# Substitutions in a minibinder against an ABM domain protein

The target is an ABM domain-containing protein from Gammaproteobacteria.

Target sequence: MICVIATIKAKTDQRQALLVCIQDNLSNVHAEVGCVEYQPMVDTESSLGAQELDEDAVVMVEKWETMSDLNAHSVAPHMLDYREKVKDIVESVSLKVLTTA

Its binding site is mostly helical, with a strand and loops alongside, and is approached by an 89-residue minibinder.

Starting binder: SNHEEDEKDKEIIERLKEIIEELIEAIANGEAEPSSAIYMEQYLKLGQYLVKDYEENEELEEYVEELREVVEEFKEKLEEFEEELEENQ

Backbone model:
Amino acid sequence: MICVIATIKAKTDQRQALLVCIQDNLSNVHAEVGCVEYQPMVDTESSLGAQELDEDAVVMVEKWETMSDLNAHSVAPHMLDYREKVKDIVESVSLKVLTTA
Amino acid sequence: SNHEEDEKDKEIIERLKEIIEELIEAIANGEAEPSSAIYMEQYLKLGQYLVKDYEENEELEEYVEELREVVEEFKEKLEEFEEELEENQ
Repeated sequence: MICVIATIKAKTDQRQALLVCIQDNLSNVHAEVGCVEYQPMVDTESSLGAQELDEDAVVMVEKWETMSDLNAHSVAPHMLDYREKVKDIVESVSLKVLTTA
Repeated sequence: SNHEEDEKDKEIIERLKEIIEELIEAIANGEAEPSSAIYMEQYLKLGQYLVKDYEENEELEEYVEELREVVEEFKEKLEEFEEELEENQ
């Protein structure tokens, strides 16, 4: 089980456009072999003092059965198409690739 | 089984090699856009990871060697591309 936390920072005022592109691609990703979870998330306010907020960010919460499944995802044709569509509205991407401790 | 996993990994390597070759050509032709640099770096990192991860797998030896060659070329081209972007910024 591989967990991925991808923080995708949109350019100013482009987060909704980014979400549309991500949402248009969800059925393709969910159909991939080994896709356990692939969910766009945004910050929600809470009482937790250590919370960081970024109104321009979408956080992808992902789970893949194997590293090979994640690698196949990275080179899938629909991911290439997605990346082309969002290249001008994404400011930065930060990744964590995680497994159970 | 190991055979099915090896065939899946061969396909991943071949797809990545094709992606990298197209990106190298786009840089060489002046068609690469600055906005693509983030994803180009991700493909470079994946290529380096796969070469390292599979270097001792005899079934993948030929695939890994071909990938290593394009990854090394891509690293050089991407470094030049990013330096030019910085000089023009």

The binder's first helix runs past target S68, A72, V75 and L80, while its second helix and the connecting loop meet target R83, K87 and D88. All structures and effects here are model predictions, untested by experiment. Each trial is compared with the parent sequence, the best design up to that point.

## The middle of helix 1 and the region around the loop

Q: How do R15F and Y39H together look for binding?

A: Very poor; predicted binding deteriorates sharply. In the parent sequence, binder R15 rests against target V75 and P77, and binder Y39 against target R83 and K87. The variant cannot be placed reliably on the target, so contacts cannot explain the loss or divide the blame.

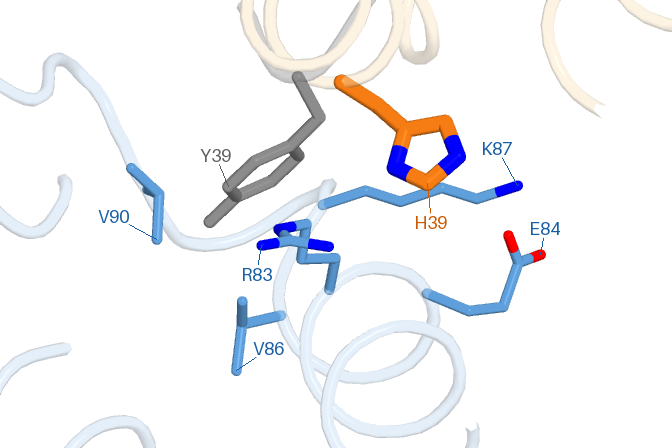
Y39H near target R83, E84, V86, K87 and V90, with the old side chain gray, the new one orange and target residues blue. The close-ups each come from a single predicted structure, whose polar contacts are dashed; some don't hold up in repeat predictions, and the text doesn't count them.

Q: Would the R15I variant outcompete the parent sequence for the target?

A: No, it is predicted to lose. Binder I15 keeps target V75 but no longer reaches target P77, and a new contact between binder Y43 and target L80 does not compensate. Isoleucine has neither the length nor the charge of arginine, and either could matter.

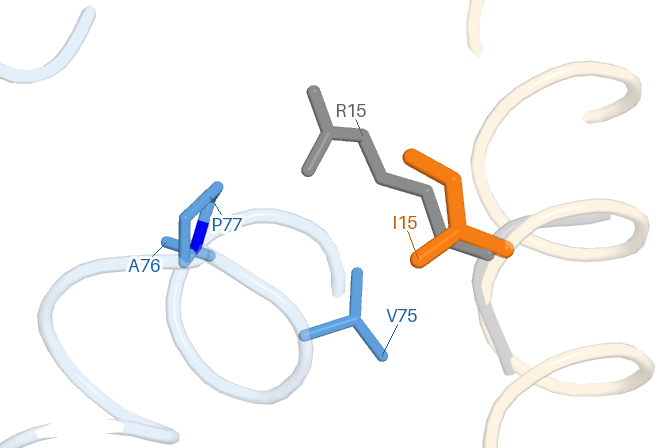
R15I beside target V75, A76 and P77.

Q: I need a binder at least as good as the parent sequence. Does E33Q clear that bar?

A: Yes, it roughly matches it in predicted binding, though it is not adopted. Binder E33, in the loop, forms a salt bridge with target K87 but sits near the like charge of target D88. Glutamine only grazes that lysine. Losing an attraction and a repulsion together may leave the balance even.

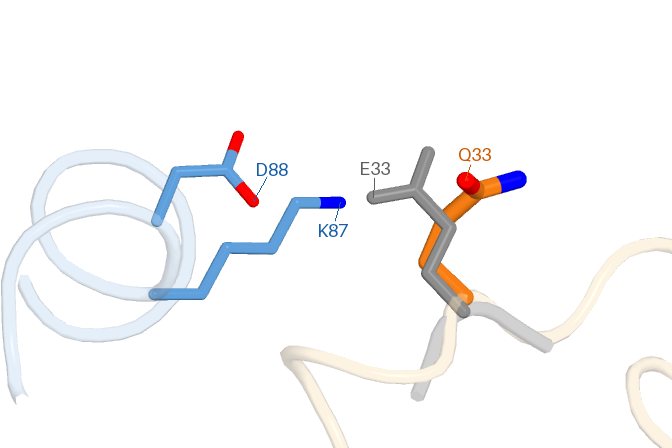
E33Q beside target K87 and D88.

Q: Is K8S with E33Q something I'd regret ordering?

A: Probably; predicted binding gets worse. Binder K8, early in helix 1, lies against target S68 and pairs with target D69. Neither new residue holds a steady contact, although binder Y43 gains a hydrogen bond to the backbone of target S74. Since E33Q alone is neutral, shortening the lysine is the likelier cause.

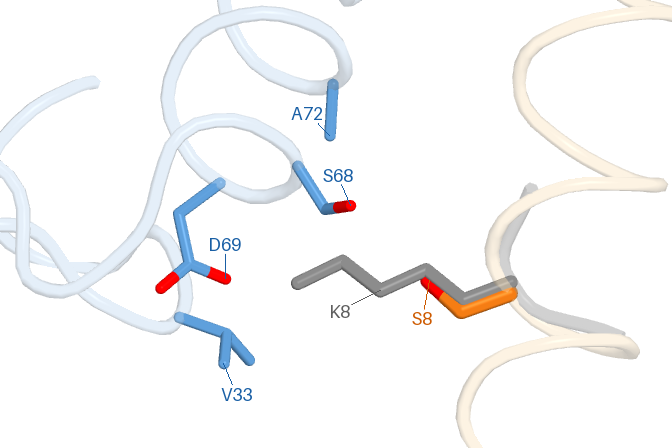
K8S near target V33, S68, D69 and A72.

Q: Does Y39Q improve complementarity at the interface?

A: No, modelled binding worsens. Binder Y39, on helix 2, spans target R83 and K87, whereas glutamine keeps only the arginine. Both target side chains have long hydrocarbon stems, which a broad ring probably covers better than a slender amide.

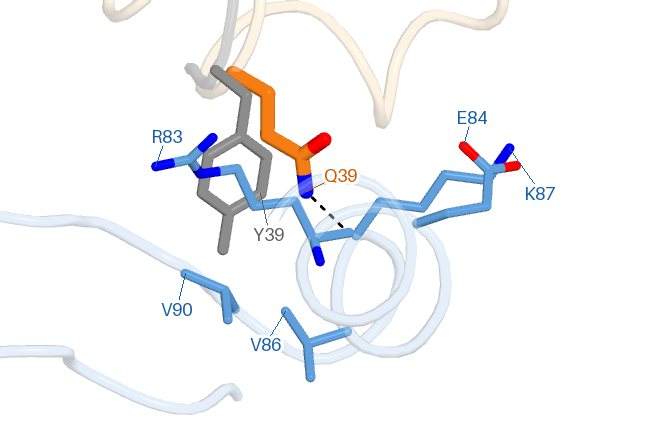
Y39Q among target R83, E84, V86, K87 and V90.

Q: I'm deciding whether to order S36Q. Does it bind better or worse than the parent sequence?

A: Neither, it is predicted to be about the same. At binder position 36, near the start of helix 2, serine and glutamine both merely brush target K87. A longer neutral side chain appears to add nothing.

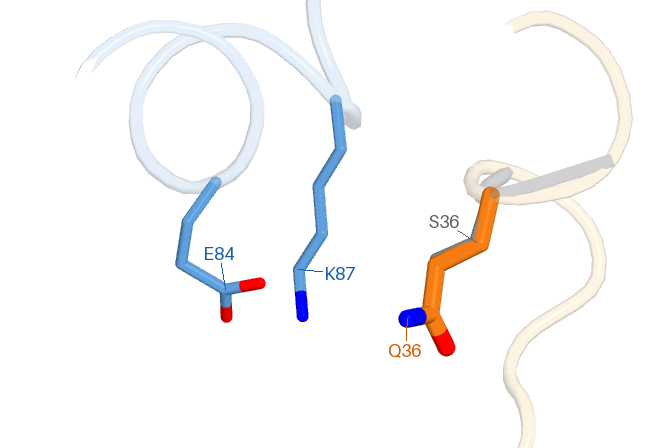
S36Q beside target E84 and K87.

## Helix 1 along target V75

Q: How does I19M look for binding?

A: Poor; computed binding deteriorates. Binder I19 bridges target V75 and L80, a hydrophobic patch, and methionine retains only the valine. Both side chains are nonpolar, so isoleucine's stiffer, branched shape seems to be the better fit.

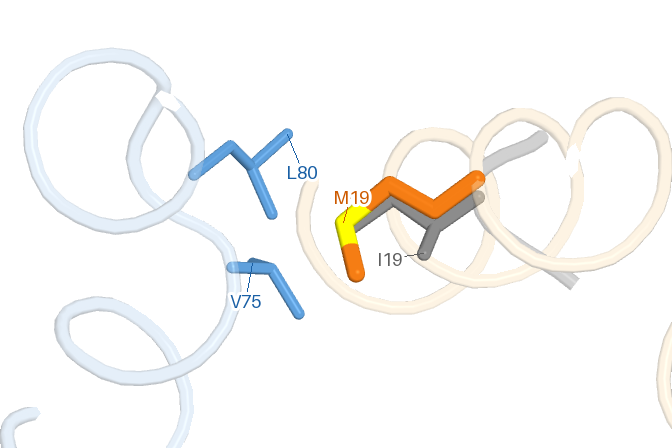
I19M beside target V75 and L80.

Q: Would a variant with R15T and E33Y outcompete the parent sequence?

A: No, it is predicted to lose by a wide margin. Binder T15 keeps target V75 but loses target P77. Binder Y33 gives up the salt bridge to target K87, and binder S35 also slips off that lysine. Weakening two regions at once may explain the size of the drop, but neither substitution is isolated.

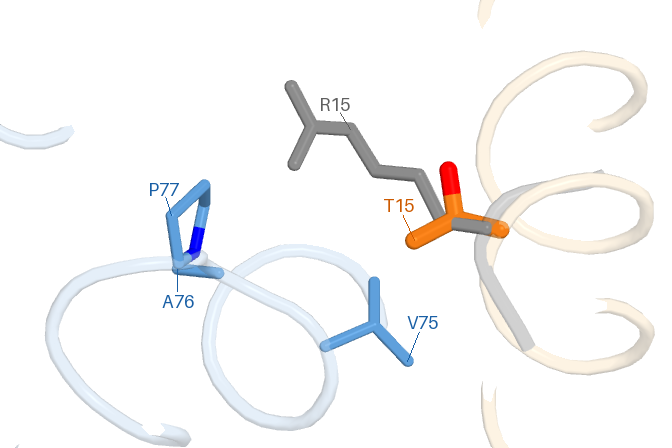
R15T beside target V75, A76 and P77.

Q: I need to at least equal the parent sequence. Does R15K clear that bar?

A: Yes, it is expected to match it, and the starting design remains the parent sequence. Binder K15 touches target V75 without target P77, just as isoleucine does. The proline contact therefore looks dispensable, and what arginine and lysine share, a long chain with a positive tip, probably matters more.

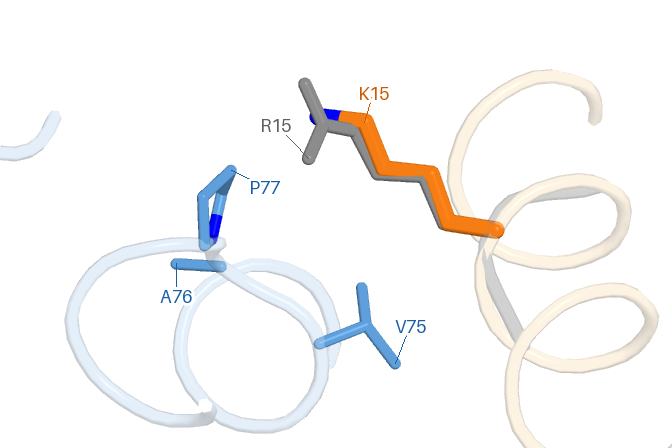
R15K beside target V75, A76 and P77.

## Helix 2 at target K87

Q: Is S36D something I'd regret ordering?

A: No, it improves predicted binding and is carried forward. Where serine hardly reaches target K87, binder D36 lies against it and forms a salt bridge. The attraction apparently outweighs the like charge of nearby target E84. Glutamine's lack of effect here also points to charge as the reason.

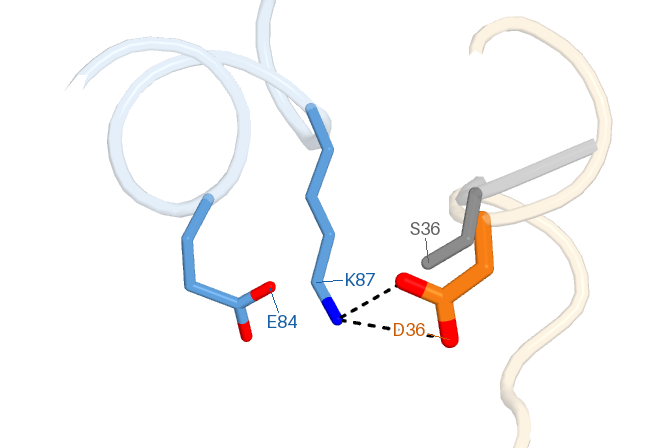
S36D beside target E84 and K87.

Q: Does Y39F improve complementarity with the target?

A: Yes, modelled binding improves, and F39 joins D36 in the parent sequence. In this background either ring contacts target R83, V86 and K87, so the contacts do not explain the gain. Possibly the tyrosine hydroxyl is partly buried without a good partner, a cost phenylalanine avoids.

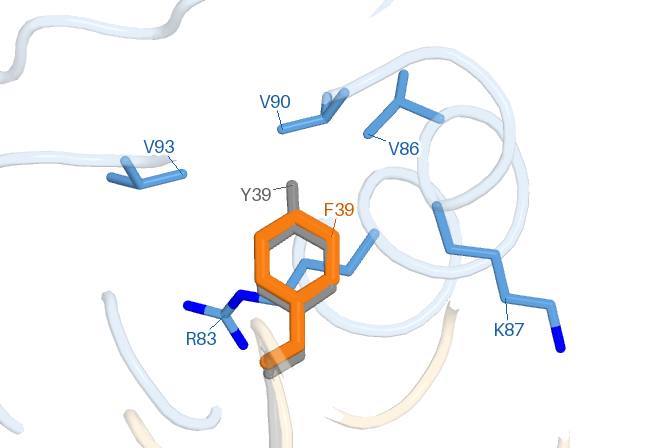
Y39F among target R83, V86, K87, V90 and V93.

## Both helices, from target S68 to R83

Q: I'm considering R15F on its own. Does it bind better or worse than the parent sequence?

A: Worse; predicted binding drops. Arginine and phenylalanine both rest on target V75 here, so the contacts offer no explanation. The result does fit a preference for a flexible, positively charged residue over hydrophobic bulk.

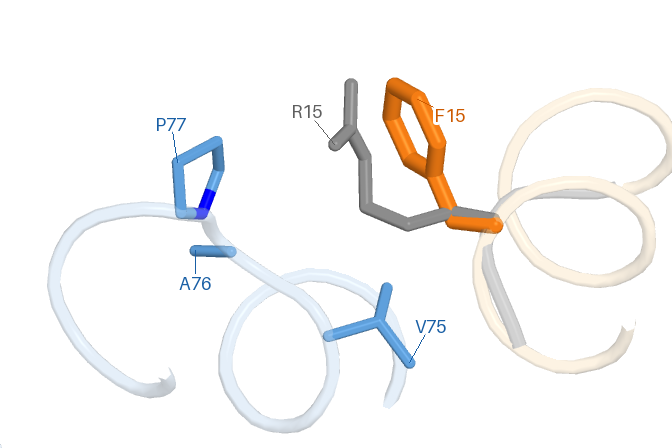
R15F beside target V75, A76 and P77.

Q: How do K8Y and Y43D together look for binding?

A: Promising: predicted binding improves, and both are kept. Binder Y8 still meets target S68, trades the salt bridge with target D69 for a hydrogen bond, and also covers target A72. On helix 2, binder D43 forms a salt bridge with target R83, replacing tyrosine's hydrogen bond and packing there. Binder R15 also gains a hydrogen bond to the backbone of target V75. Either substitution, or both, could supply the benefit.

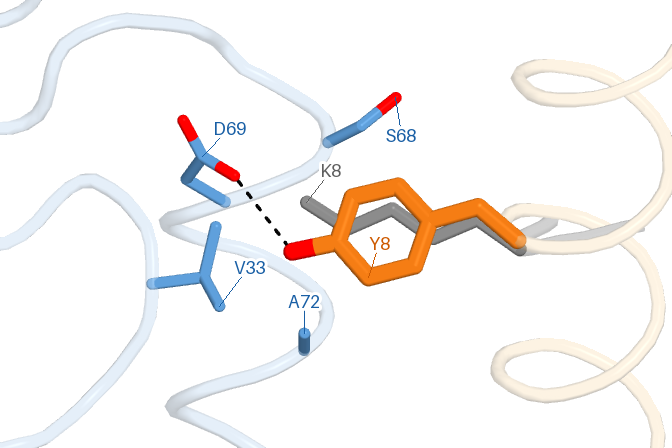
K8Y near target V33, S68, D69 and A72.

Q: Would a variant with D9E and I20L outcompete the parent sequence?

A: Plausibly not; the predictions are evenly matched, and neither substitution is kept. Either acid at binder position 9 hydrogen-bonds to target S68, and neither residue at binder position 20 makes lasting contact. These conservative helix 1 changes seem to leave the interface intact.

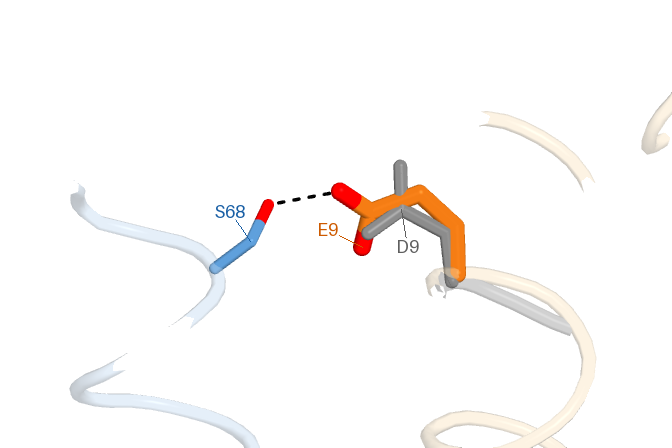
D9E beside target S68.

Q: I need binding no weaker than that of the parent sequence. Does D43E clear that bar?

A: No, it is predicted to fall short. The salt bridge to target R83 gives way to glancing contacts with target S74, V75, L80 and R83, and binder F39 loses target V86. The charge is unchanged, so the extra methylene probably fits this space poorly.

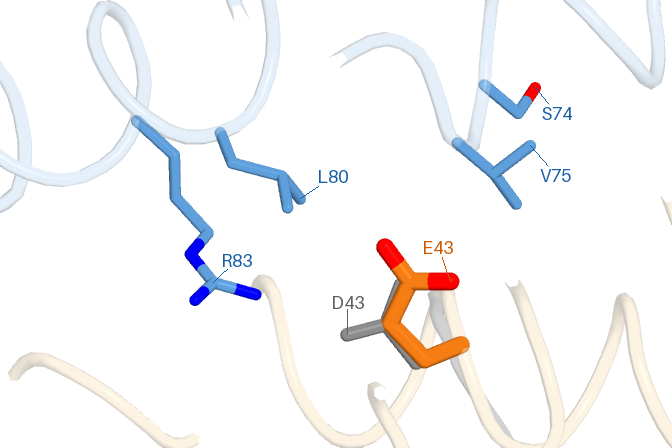
D43E among target S74, V75, L80 and R83.

Q: Would I regret ordering F39Y with D43E?

A: Very probably; predicted binding gets much worse. Binder Y39 touches target L80 and R83, abandoning target V86 and K87, and binder S35 no longer rests against target D88. Binder E43 does keep the salt bridge to target R83 this time, so that pairing alone seems insufficient. Each new residue is disfavored in an earlier single comparison, and their costs may compound.

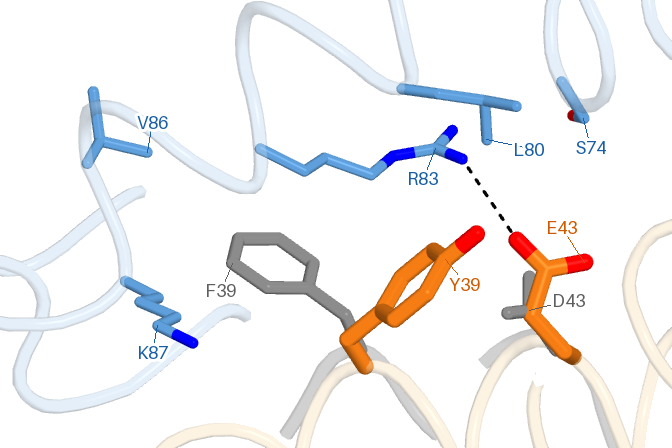
F39Y and D43E among target S74, L80, R83, V86 and K87.

## Helix 2 at target N71 and the strand

Q: Do R15T and L46Y improve complementarity at the interface?

A: No, computed binding worsens. Binder L46 only skims the target, whereas tyrosine lies against target N71 and S74 and hydrogen-bonds to the asparagine's side chain and backbone. Binder Y54 also bonds to target N71. However, binder T15 loses arginine's hydrogen bond to the backbone of target V75. That substitution is a reasonable suspect, but L46Y is not tested alone.

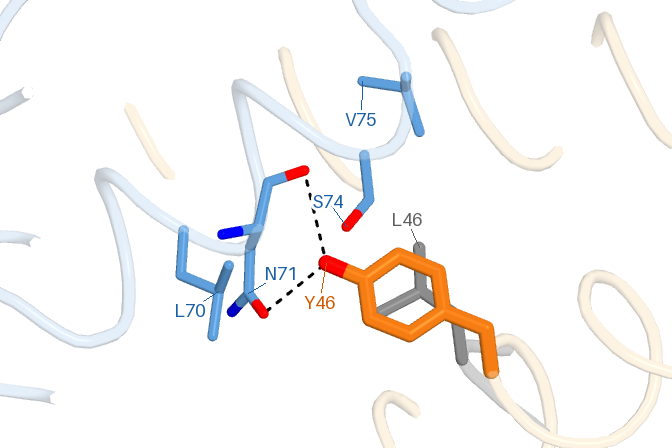
L46Y near target L70, N71, S74 and V75.

Q: I'm deciding whether to order I38E with L50F. Does it bind better or worse than the parent sequence?

A: Worse; expected binding drops. Binder I38 sits on target V90, while glutamate shifts to target S92 and hydrogen-bonds to the backbone of target V93. Binder F50 keeps target N71 and adds target V75. Binder F39, Q42 and L46 gain target V90, V93 and S74, respectively. These gains do not explain a loss; perhaps stripping water from the glutamate or accommodating the ring costs more than they return.

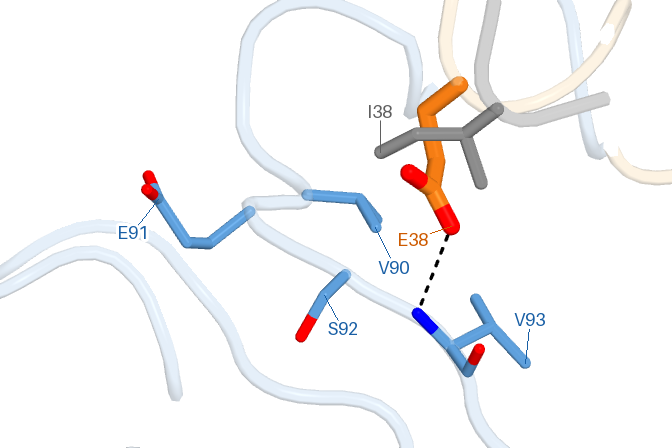
I38E beside target V90, E91, S92 and V93.

Q: How do Q42V and L50N look for binding?

A: Poor; predicted binding deteriorates. Binder V42 settles against target V93, which glutamine only grazes, and binder N50 adds a hydrogen bond to leucine's contact with target N71. Binder F39 and L46 pick up target V93 and S74, respectively, and binder Y54 bonds to target N71. Again the contacts do not account for the result. Valine and asparagine both favor helices less than the residues they replace, which may unsettle helix 2.

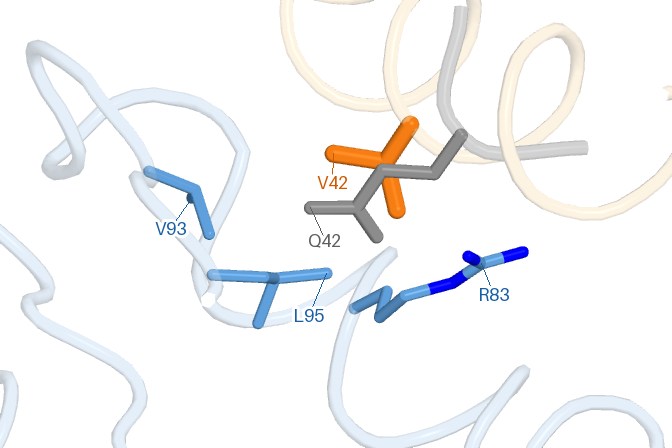
Q42V near target R83, V93 and L95.

## The whole interface

The best design carries K8Y, S36D, Y39F and Y43D. It is predicted to bind far better than the start, with a confidently modelled interface.

Final binder: SNHEEDEYDKEIIERLKEIIEELIEAIANGEAEPSDAIFMEQDLKLGQYLVKDYEENEELEEYVEELREVVEEFKEKLEEFEEELEENQ

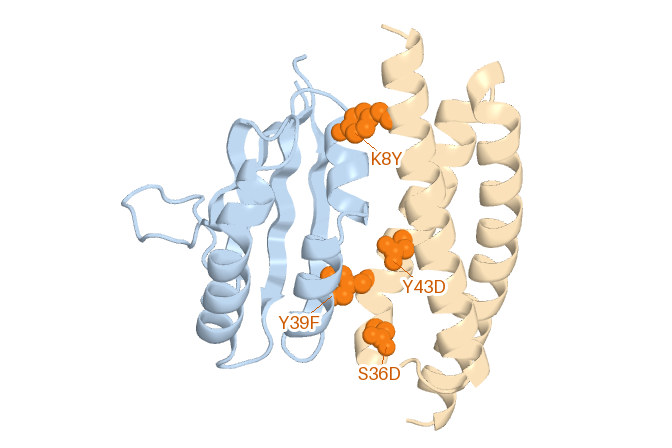
The final complex, with the target pale blue, the binder pale orange and the side chains that differ from the start as orange spheres.

On binder helix 2, the predictions favor a nonpolar ring flanked by short acids: F39 against target R83, V86 and K87, D36 paired with target K87, and D43 paired with target R83. On helix 1, they favor branched I19 over target V75 and L80, and a long positive residue at position 15. Binder position 8 seems to need enough reach to meet target S68 and D69, although Y8 and D43 are shown to improve on the original residues only as a pair.

The predictions disfavor glutamine or tyrosine at binder position 39, glutamate at 43, methionine at 19 and hydrophobic replacements at 15. They also give no reason to pursue contacts for their own sake: the paired substitutions that add interactions around target N71 and the strand all lower predicted binding.